Polygalacturonase is an enzyme that cleaves the pectin of plant cell walls, and the target here was a form from the Pentapetalae, a group of flowering plants.

Target sequence: MSLLYDLKPNDYIMFMLHICIGSLGAGKSKDTVSGVLVNGAKLSGTTNGVRIKTWQGGSGYASNIRFQNIEMSNVTYPIIVDKSYCDQDKPCKEQSSAVQVKNVVYQNIKGTSASKVAVKFDCSKNYPCQGIILQNINLEAEASGESVEASCNNVREIQIGAVTPSCT

Starting minibinder, 78 residues: MKEEDSVNATFNAQKDGKEYEVDIDINISKDEDGKVTIKEKIESNSDDDELDIEDIGAEIKKYDDGEVEISFFGFSDN

This is the structural model for those sequences.
């Protein structure tokens, strides 16, 4: 039996917390979110860190959004935009409308990813994500000796300063 | 020993045609029994109007596995 002083408190926060913009456009609705600034969050142990989620076939926009000064620990998808969401009972069908994702800034984000894909932009081909800025991003693998990558599809992004992993 | 985490966000919200600058602080704590408590404080640039989480187009969800989601879903024009 260990002595009580051998059971040091864990200094890490053990909460499973993530932040989501959305979901937007479910049931072909017109939904708008604009002017969101998230500053100083600490996220740990979740599937998603900061997420923008839109449904195919919706309309409206998610715009002028800033995530800054965020630390992540053991998060599967630290930065994720998913615009391909549709009814799970059927294959996704290309739609004549989509929620626009534009003018989103990710600044000063650091920590560890539990998966190989630390940055994932899964944007729609007909309505790509625009005005995306990644500035001073440092995301590494949670597991020692492994690496992380960015998966960047149908996105127009600018990378400023050190960005790891970067869109190629 | 209590474990705590917090999220600070600012954004613009609308209610009844009025625009508000909103600051939200969400505190998440866990007691020794593993019970998770979520407290939010919402402040705006208006002293006369009370805003709750629904007024600012946001939601806090707690899932069965203990995950907490803070969602900003905005406003529908329909």
């Amino acid at each position: 039996m260990s002595l009580l002083y051998d059971l040091k408190p864990n200094d890490y926060i053990m909460f499973m917390l993530h932040i989501c913009i959305g979901s937007l456009g479910a049931g072909k609705s017109k939904d708008t979110v604009s002017g969101v600034l998230v500053n100083g969050a600490k996220l740990s142990g979740t599937t998603n860190g900061v997420r923008i989620k839109t449904w195919q076939g919706g309309s409206g926009y998610a715009s002028n959004i800033r995530f800054q000064n965020i630390e992540m620990s053991n998060v599967t998808y630290p930065i994720i935009v998913d615009k391909s969401y549709c009814d799970q009972d059927k294959p996704c069908k290309e739609q004549s409308s989509a929620v626009q994702v534009k003018n989103v800034v990710y600044q000063n984000i650091k920590g560890t990813s539990a998966s190989k894909v630390a940055v994932k932009f899964d944007c729609s081909k007909n309505y790509p994500c625009q005005g995306i800025i990644l500035q001073n991003i440092n995301l590494e693998a949670e597991a020692s000796g492994e690496s992380v990558e960015a998966s960047c599809n149908n996105v127009r992004e600018i990378q400023i300063g050190a960005v790891t992993p970067s869109c190629t | 020993m209590k474990e705590e985490d917090s999220v600070n966000a600012t954004f613009n919200a609308q209610k009844d045609g009025k625009e508000y600058e909103v600051d939200i602080d969400i505190n998440i704590s866990k007691d020794e029994d593993g019970k998770v408590t979520i407290k939010e404080k919402i402040e705006s640039n208006s002293d006369d109007d009370e805003l709750d989480i629904e007024d600012i187009g946001a939601e806090i969800k707690k899932y069965d596995d203990g995950e907490v989601e803070i969602s900003f879903f905005g406003f529908s024009d329909n």

The site consisted mainly of the target's strand segments Met16–Ile21 and Lys30–Ser44, with neighbouring loop residues such as Phe15. The binder's first strand paired with the target around Leu37 and Asn39, and its fifth strand ran along Met16 to Gly22. All structures and binding changes described here were computed, not observed.

## Design 1: N8G/D65N/E67D

In the starting binder, Asn8 made a backbone hydrogen bond with the target's Asn39, Asp65 grazed Met16, and Glu67 lay against Met16, His18 and Thr46, hydrogen-bonding to His18. Relative to the start, the three replacements gave a poorer predicted binder. No reliable pose emerged. Glycine may have loosened the first strand, or the shorter aspartate fallen short of His18, but the effects were inseparable.

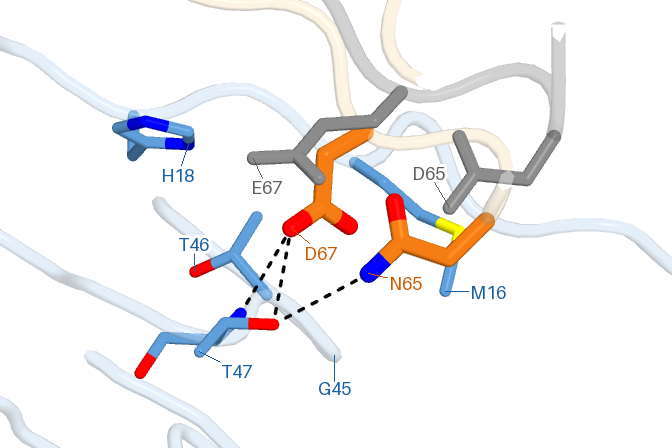
E67D and D65N near Met16, His18 and Thr46, with old side chains gray, new ones orange and target residues blue. Each close-up shows one of several predicted models, with close polar atoms joined by dashes; the text follows the consensus of the predictions, so the two can differ.

## Design 2: A9N

The binder's Ala9 rested on the target's Val38. Replacing it with asparagine was predicted to destabilize the complex. The binder could not be placed confidently; a larger, polar amide probably suited this nonpolar spot less well than a methyl group.

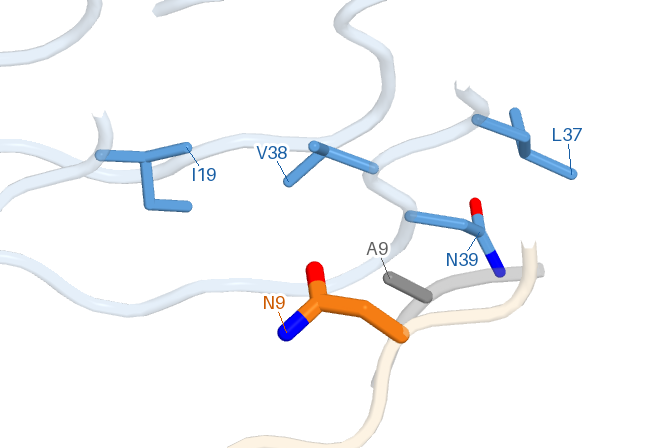
A9N beside the target's Ile19 and Val38.

## Design 3: N78D

The binder's terminal Asn78 only brushed the target's Ser29 and Lys30. When aspartate was introduced, the modelled complex was tighter, and this design became the current lead. Asp78 settled against Ser29, and its negative charge may have been favored by the lysines nearby. Farther off, the binder's Asp5 gained packing on Leu43 and hydrogen bonds to Ser44, while Glu67 left Thr46 and Ile70 left Leu17, so the benefit may not have been purely local.

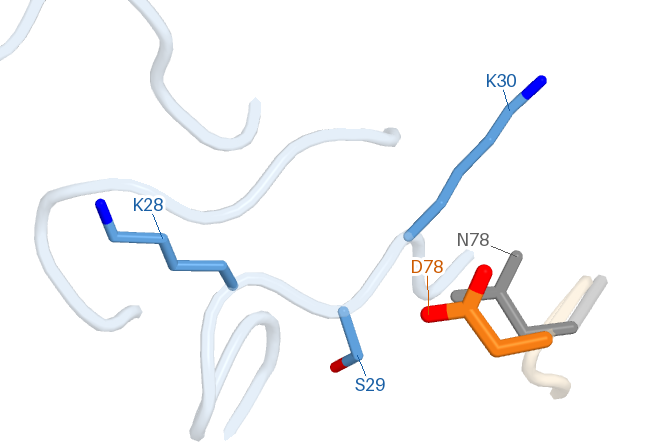
N78D with the target's Lys28, Ser29 and Lys30.

## Design 4: E3D/E4K/D78L

In the current lead, Glu3 had no lasting target contact, Glu4 grazed the target's Lys42, and Asp78 lay on Ser29. The replacements made a far poorer predicted binder, with no dependable pose. Putting a lysine near Lys42 and removing an acid near Lys30 could both have been electrostatically costly, though neither was tested alone.

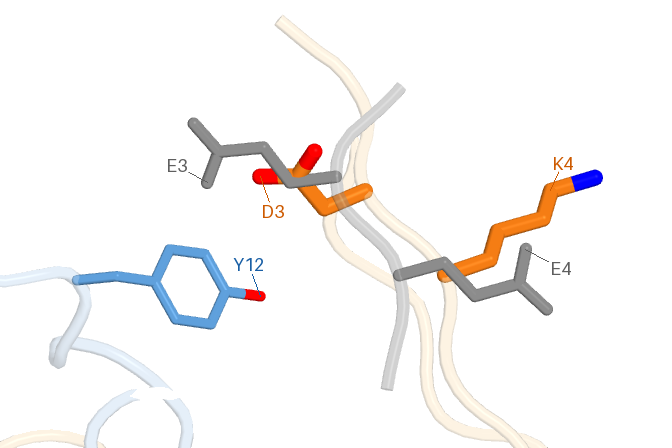
E3D and E4K laid onto the earlier design's pose, with the target's Tyr12.

## Design 5: T10I

The binder's Thr10 paired through its backbone with the target's Leu37. Isoleucine here was predicted to destabilize the complex severely, and no confident pose was found. Both residues are β-branched and suit strands, so the backbone contact does not explain the loss; threonine's hydroxyl or smaller size may have mattered.

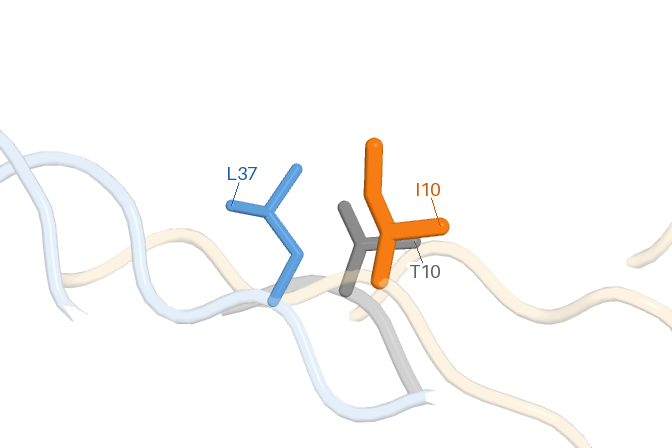
T10I next to the target's Leu37.

## Design 6: E4Y/I26L/E69N

The binder's Glu4 and Ile26 lightly touched the target's Lys42 and Leu17, respectively, while Glu69 hydrogen-bonded to His18 and lay against it and Cys20. With all three replaced, the computed complex was much weaker. Its geometry was uncertain. Asparagine might have been too short to reach His18, but the other replacements could also have contributed.

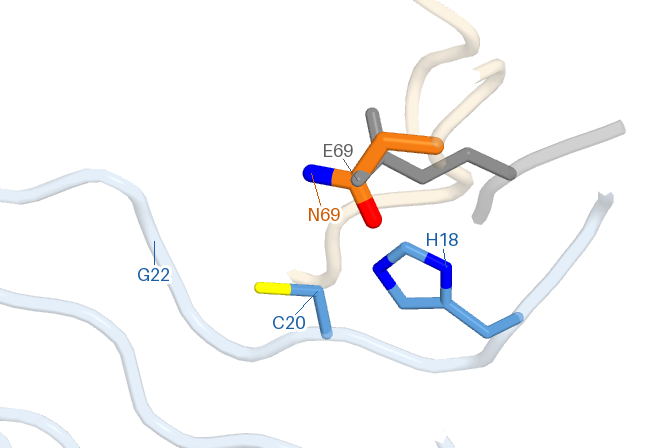
E69N with the target's His18, Cys20 and Gly22.

## Design 7: K39E

Lys39, in the binder's third strand, had no steady contact with the target. Relative to the current lead, glutamate gave an essentially equivalent predicted binder and was not retained. It made no lasting contact either, which probably explains why the charge reversal was tolerated.

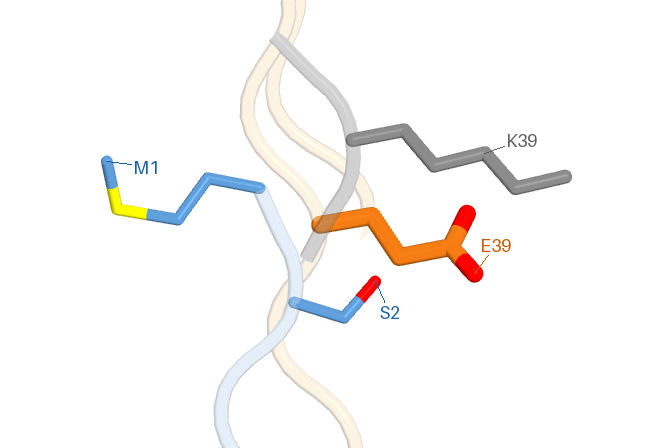
K39E with the target's Met1 and Ser2.

## Design 8: S6Y

The binder's Ser6 formed a backbone hydrogen bond with the target's Lys42. Tyrosine was predicted to stabilize the complex, and this design became the current lead. Tyr6 kept the bond and added packing across Gly40, Ala41 and Lys42. Glycine and alanine leave room for a flat ring, and the added coverage apparently outweighed the loss of packing by the binder's Val7 on Ala41 and Ala9 on Val38.

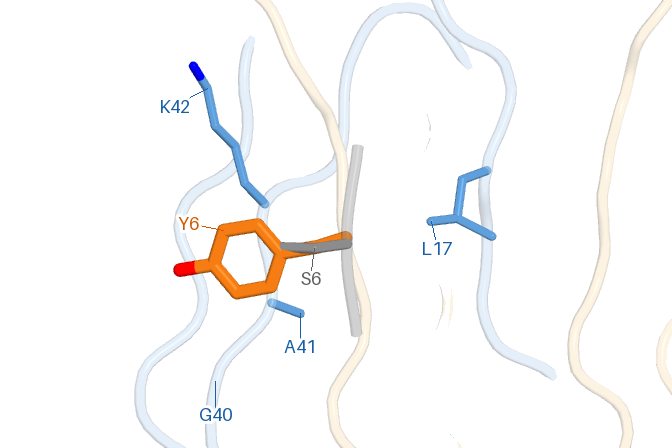
S6Y with the target's Gly40, Ala41 and Lys42.

## Design 9: V68D

The binder's Val68 paired through its backbone with the target's Met16 and His18, its side chain resting on Leu17. When aspartate was introduced, the modelled complex was weaker. The pairing survived, and the binder's Asn12 and Glu67 gained hydrogen bonds to Gly35 and Thr47, respectively, but packing on Leu17 disappeared. Setting a carboxylate beside that nonpolar side chain probably cost more than the new bonds returned.

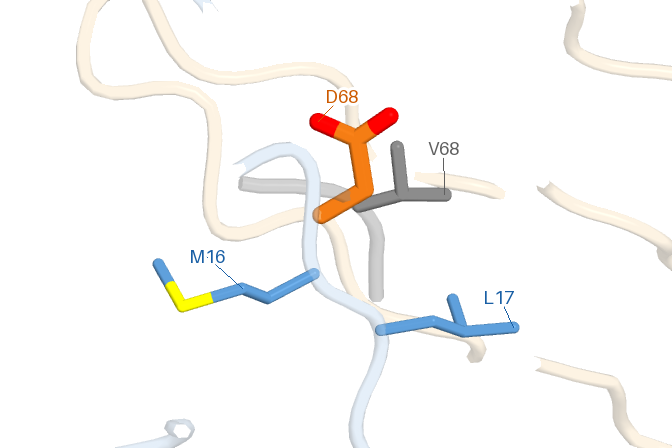
V68D beside the target's Met16 and Leu17.

## Design 10: E4L/E67Q/I70L

The binder's Glu4 grazed the target's Phe15 and Lys42, and Glu67 lay on Met16 and His18, hydrogen-bonding to the latter. Ile70 paired with His18 and Cys20 and leaned on Ile19. Together, the replacements made a better predicted binder, and all were carried forward in the current lead.

Leu4 only brushed Lys42, Gln67 kept just Met16, and Leu70 retained its backbone bonds without the Ile19 packing. The binder's Val7 regained Ala41, while Ile26 and Ile28 lost Leu17. These mostly reduced contacts do not explain the gain, and no single replacement could be credited.

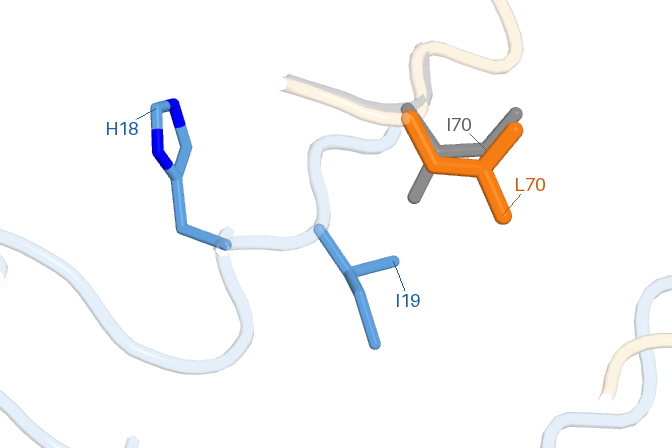
I70L with the target's His18 and Ile19.

## Design 11: L4F/N8P/F11L

In the current lead, Leu4 grazed the target's Lys42, Asn8 made backbone bonds with Asn39 and Gly40, and Phe11 rested on Val36. The new combination was predicted to destabilize the complex greatly. The pose shifted: Phe4 had no steady partner, Leu11 only skimmed Gly35 and Val36, and the binder's Asn12 lost its backbone bond to Gly35. Pro8 lay against Gly40 and Ala41 but bonded only to Asn39. Proline lacks a backbone NH, making disrupted strand pairing a plausible, though unisolated, cause.

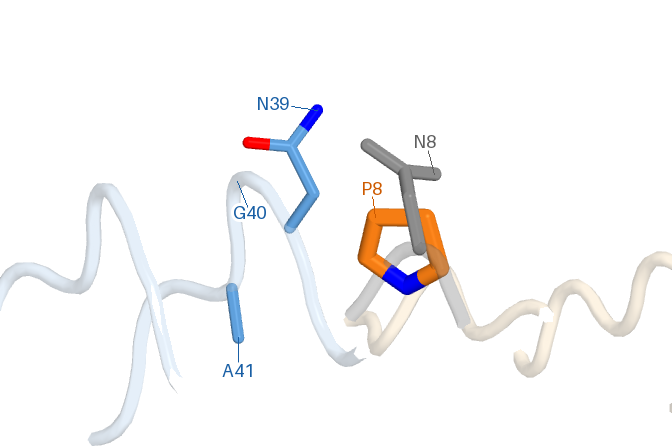
N8P with the target's Asn39, Gly40 and Ala41.

## Design 12: F11R/A13Y/Q67E

The binder's Phe11 lay on the target's Val36, Ala13 had no regular partner, and Gln67 touched Met16. When all three were replaced, the computed complex was weaker. Arg11 still reached Val36, Tyr13 found no steady contact, and Glu67 recovered its hydrogen bond to His18. Elsewhere, the binder's Ser71 and Asp77 lost hydrogen bonds to Gly22 and Lys30, respectively. A charged arginine may have covered valine less favorably than an aromatic ring, but its share of the loss is unknown.

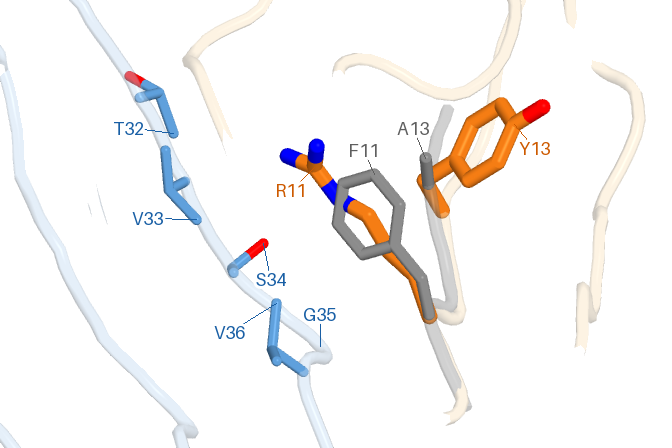
F11R and A13Y along the target's Thr32 to Val36.

## Design 13: V7K/D77R/D78Q

The binder's Val7 nestled among the target's Leu17, Ile19 and Ala41. Asp77 lay against Lys30 and paired with its backbone, and Asp78 grazed the same lysine. Relative to the current lead, this design was a far poorer predicted binder, without a trustworthy pose. Lysine in a hydrophobic patch and a newly positive tail beside Lys30 were both plausible liabilities.

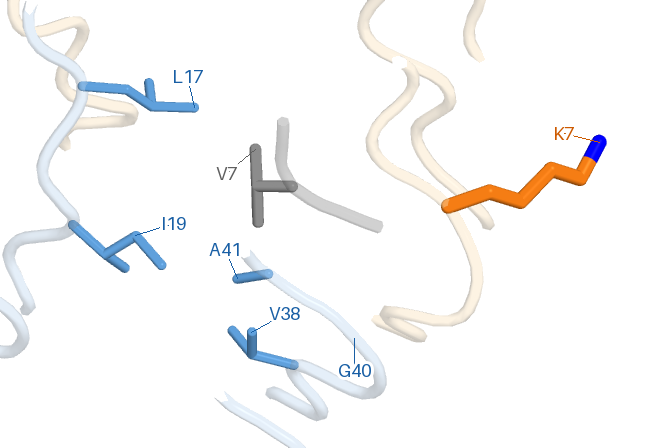
V7K laid onto the earlier design's pose, with the target's Leu17, Ile19 and Ala41.

## Design 14: Q67S

The binder's Gln67 rested against the target's Met16. Serine left the predicted stability about unchanged and was not adopted. It too touched Met16, suggesting that a long side chain was unnecessary here.

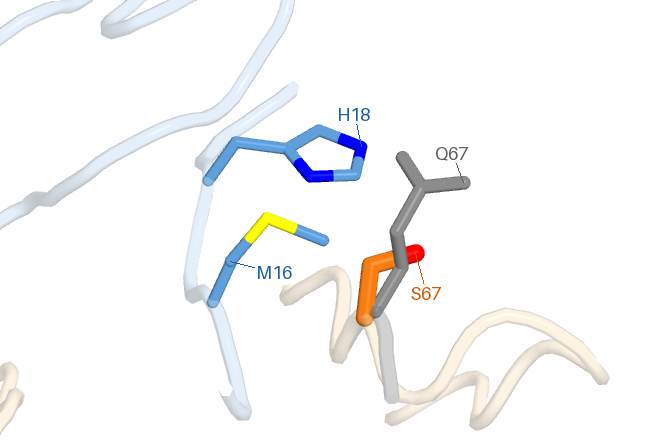
Q67S near the target's Met16 and His18.

## Design 15: E40M

Glu40, in the binder's third strand, had no persistent target contact. When methionine was introduced, the modelled complex was weaker. Met40 reached the target's Tyr5, and the binder's Ile26, Gln67 and Val68 gained packing on Leu17, His18 and Phe15, respectively, while Val7 lost Ala41. The contacts offer no clear explanation, but added packing did not guarantee a better prediction.

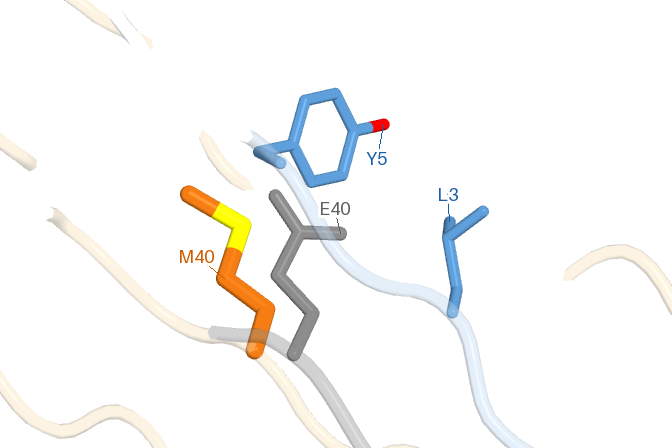
E40M with the target's Leu3 and Tyr5.

## Design 16: S29T

The binder's Ser29, in its second strand, made no steady contact with the target. Threonine gave a roughly equivalent predicted binder, and the current lead was kept. Although the binder's Ile26 regained Leu17, Thr29 itself stayed clear of the target, consistent with a conservative replacement outside the interface.

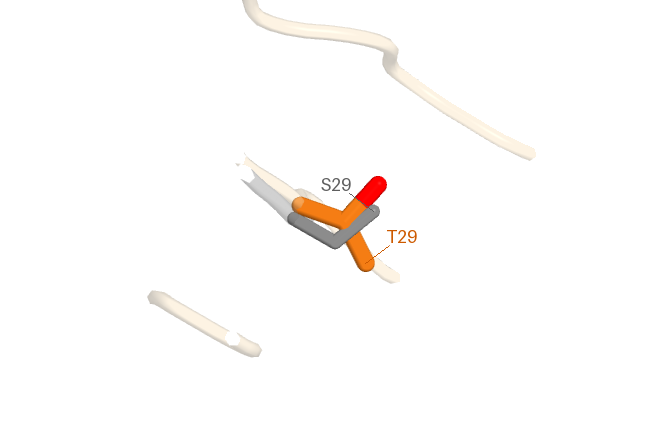
S29T, with no target residue close enough to be drawn.

## Design 17: I38V

The binder's Ile38 lay against the target's Phe15. Valine left the computed stability much as it was and was not carried forward. It still met Phe15, so the smaller branched side chain apparently sufficed.

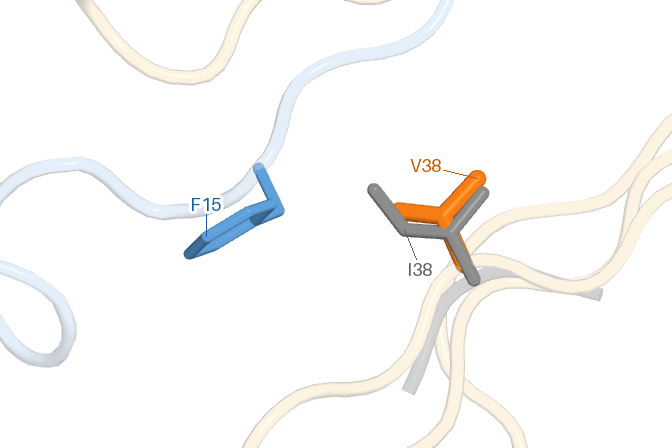
I38V beside the target's Phe15.

## Design 18: D49S

Asp49 sat in a binder loop with no lasting target contact. When serine was introduced, the predicted complex was no appreciably tighter or weaker, and the current lead stood. Ser49 also lacked a partner, suggesting that this charge mattered little, although the binder's Thr37 picked up a contact with the target's Leu4.

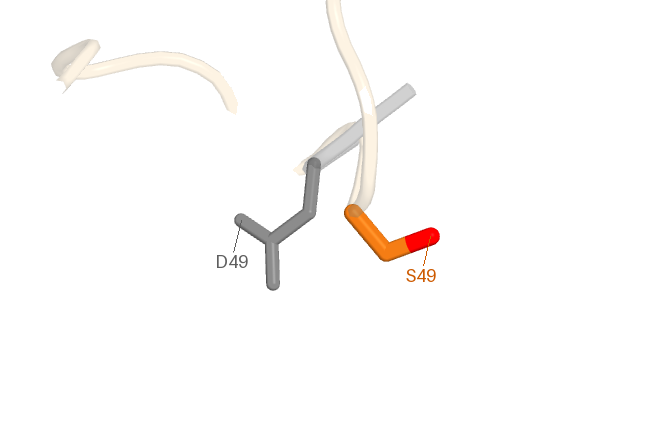
D49S, with no target residue near enough to be shown.

## What the predictions favor

The best design overall was Design 10, carrying E4L/S6Y/E67Q/I70L/N78D. It was predicted to bind far better than the start, with a confidently modelled interface.

Final sequence: MKELDYVNATFNAQKDGKEYEVDIDINISKDEDGKVTIKEKIESNSDDDELDIEDIGAEIKKYDDGQVELSFFGFSDD

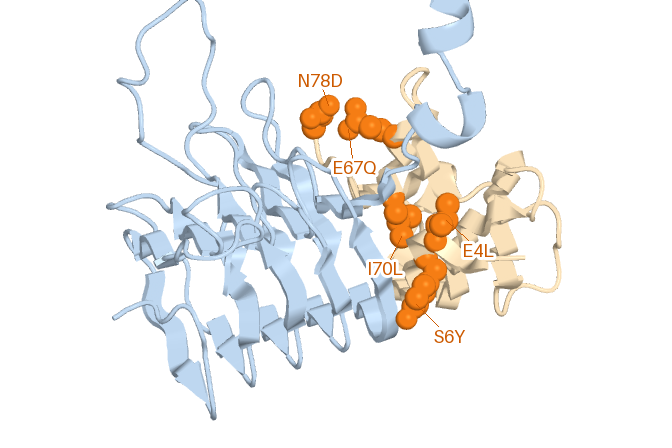
The final complex, with the target pale blue, the binder pale orange and side chains that differ from the start as orange spheres.

The predictions favor a binder that pairs backbones along both target segments: positions 6, 8, 10 and 12 with Lys42 to Gly35, and positions 66, 68, 70 and 72 with Met16 to Gly22. Between and beside these bonds, they favor nonpolar side chains. The binder's Val7 and Val68 covered the target's Leu17, Ala9 met Val38, Phe11 and Phe72 met Val36, and branched residues at 28, 36 and 38 gathered around Phe15. Tyrosine was preferred to serine at position 6, over the target's Gly40 to Lys42.

Polar residues completed the modelled interface, with the binder's Asp5 bonding to Ser44, Glu69 to His18, and an acidic tail lying by Lys30. Position 67 accepted glutamine or serine, and position 38 isoleucine or valine.

Single replacements argue against asparagine at 9, isoleucine at 10, methionine at 40 and aspartate at 68. With less certainty, because they appeared only in combinations, the predictions also discourage glycine or proline at 8, positive charge at 7 or 11, and loss of the acids facing the target's Lys30.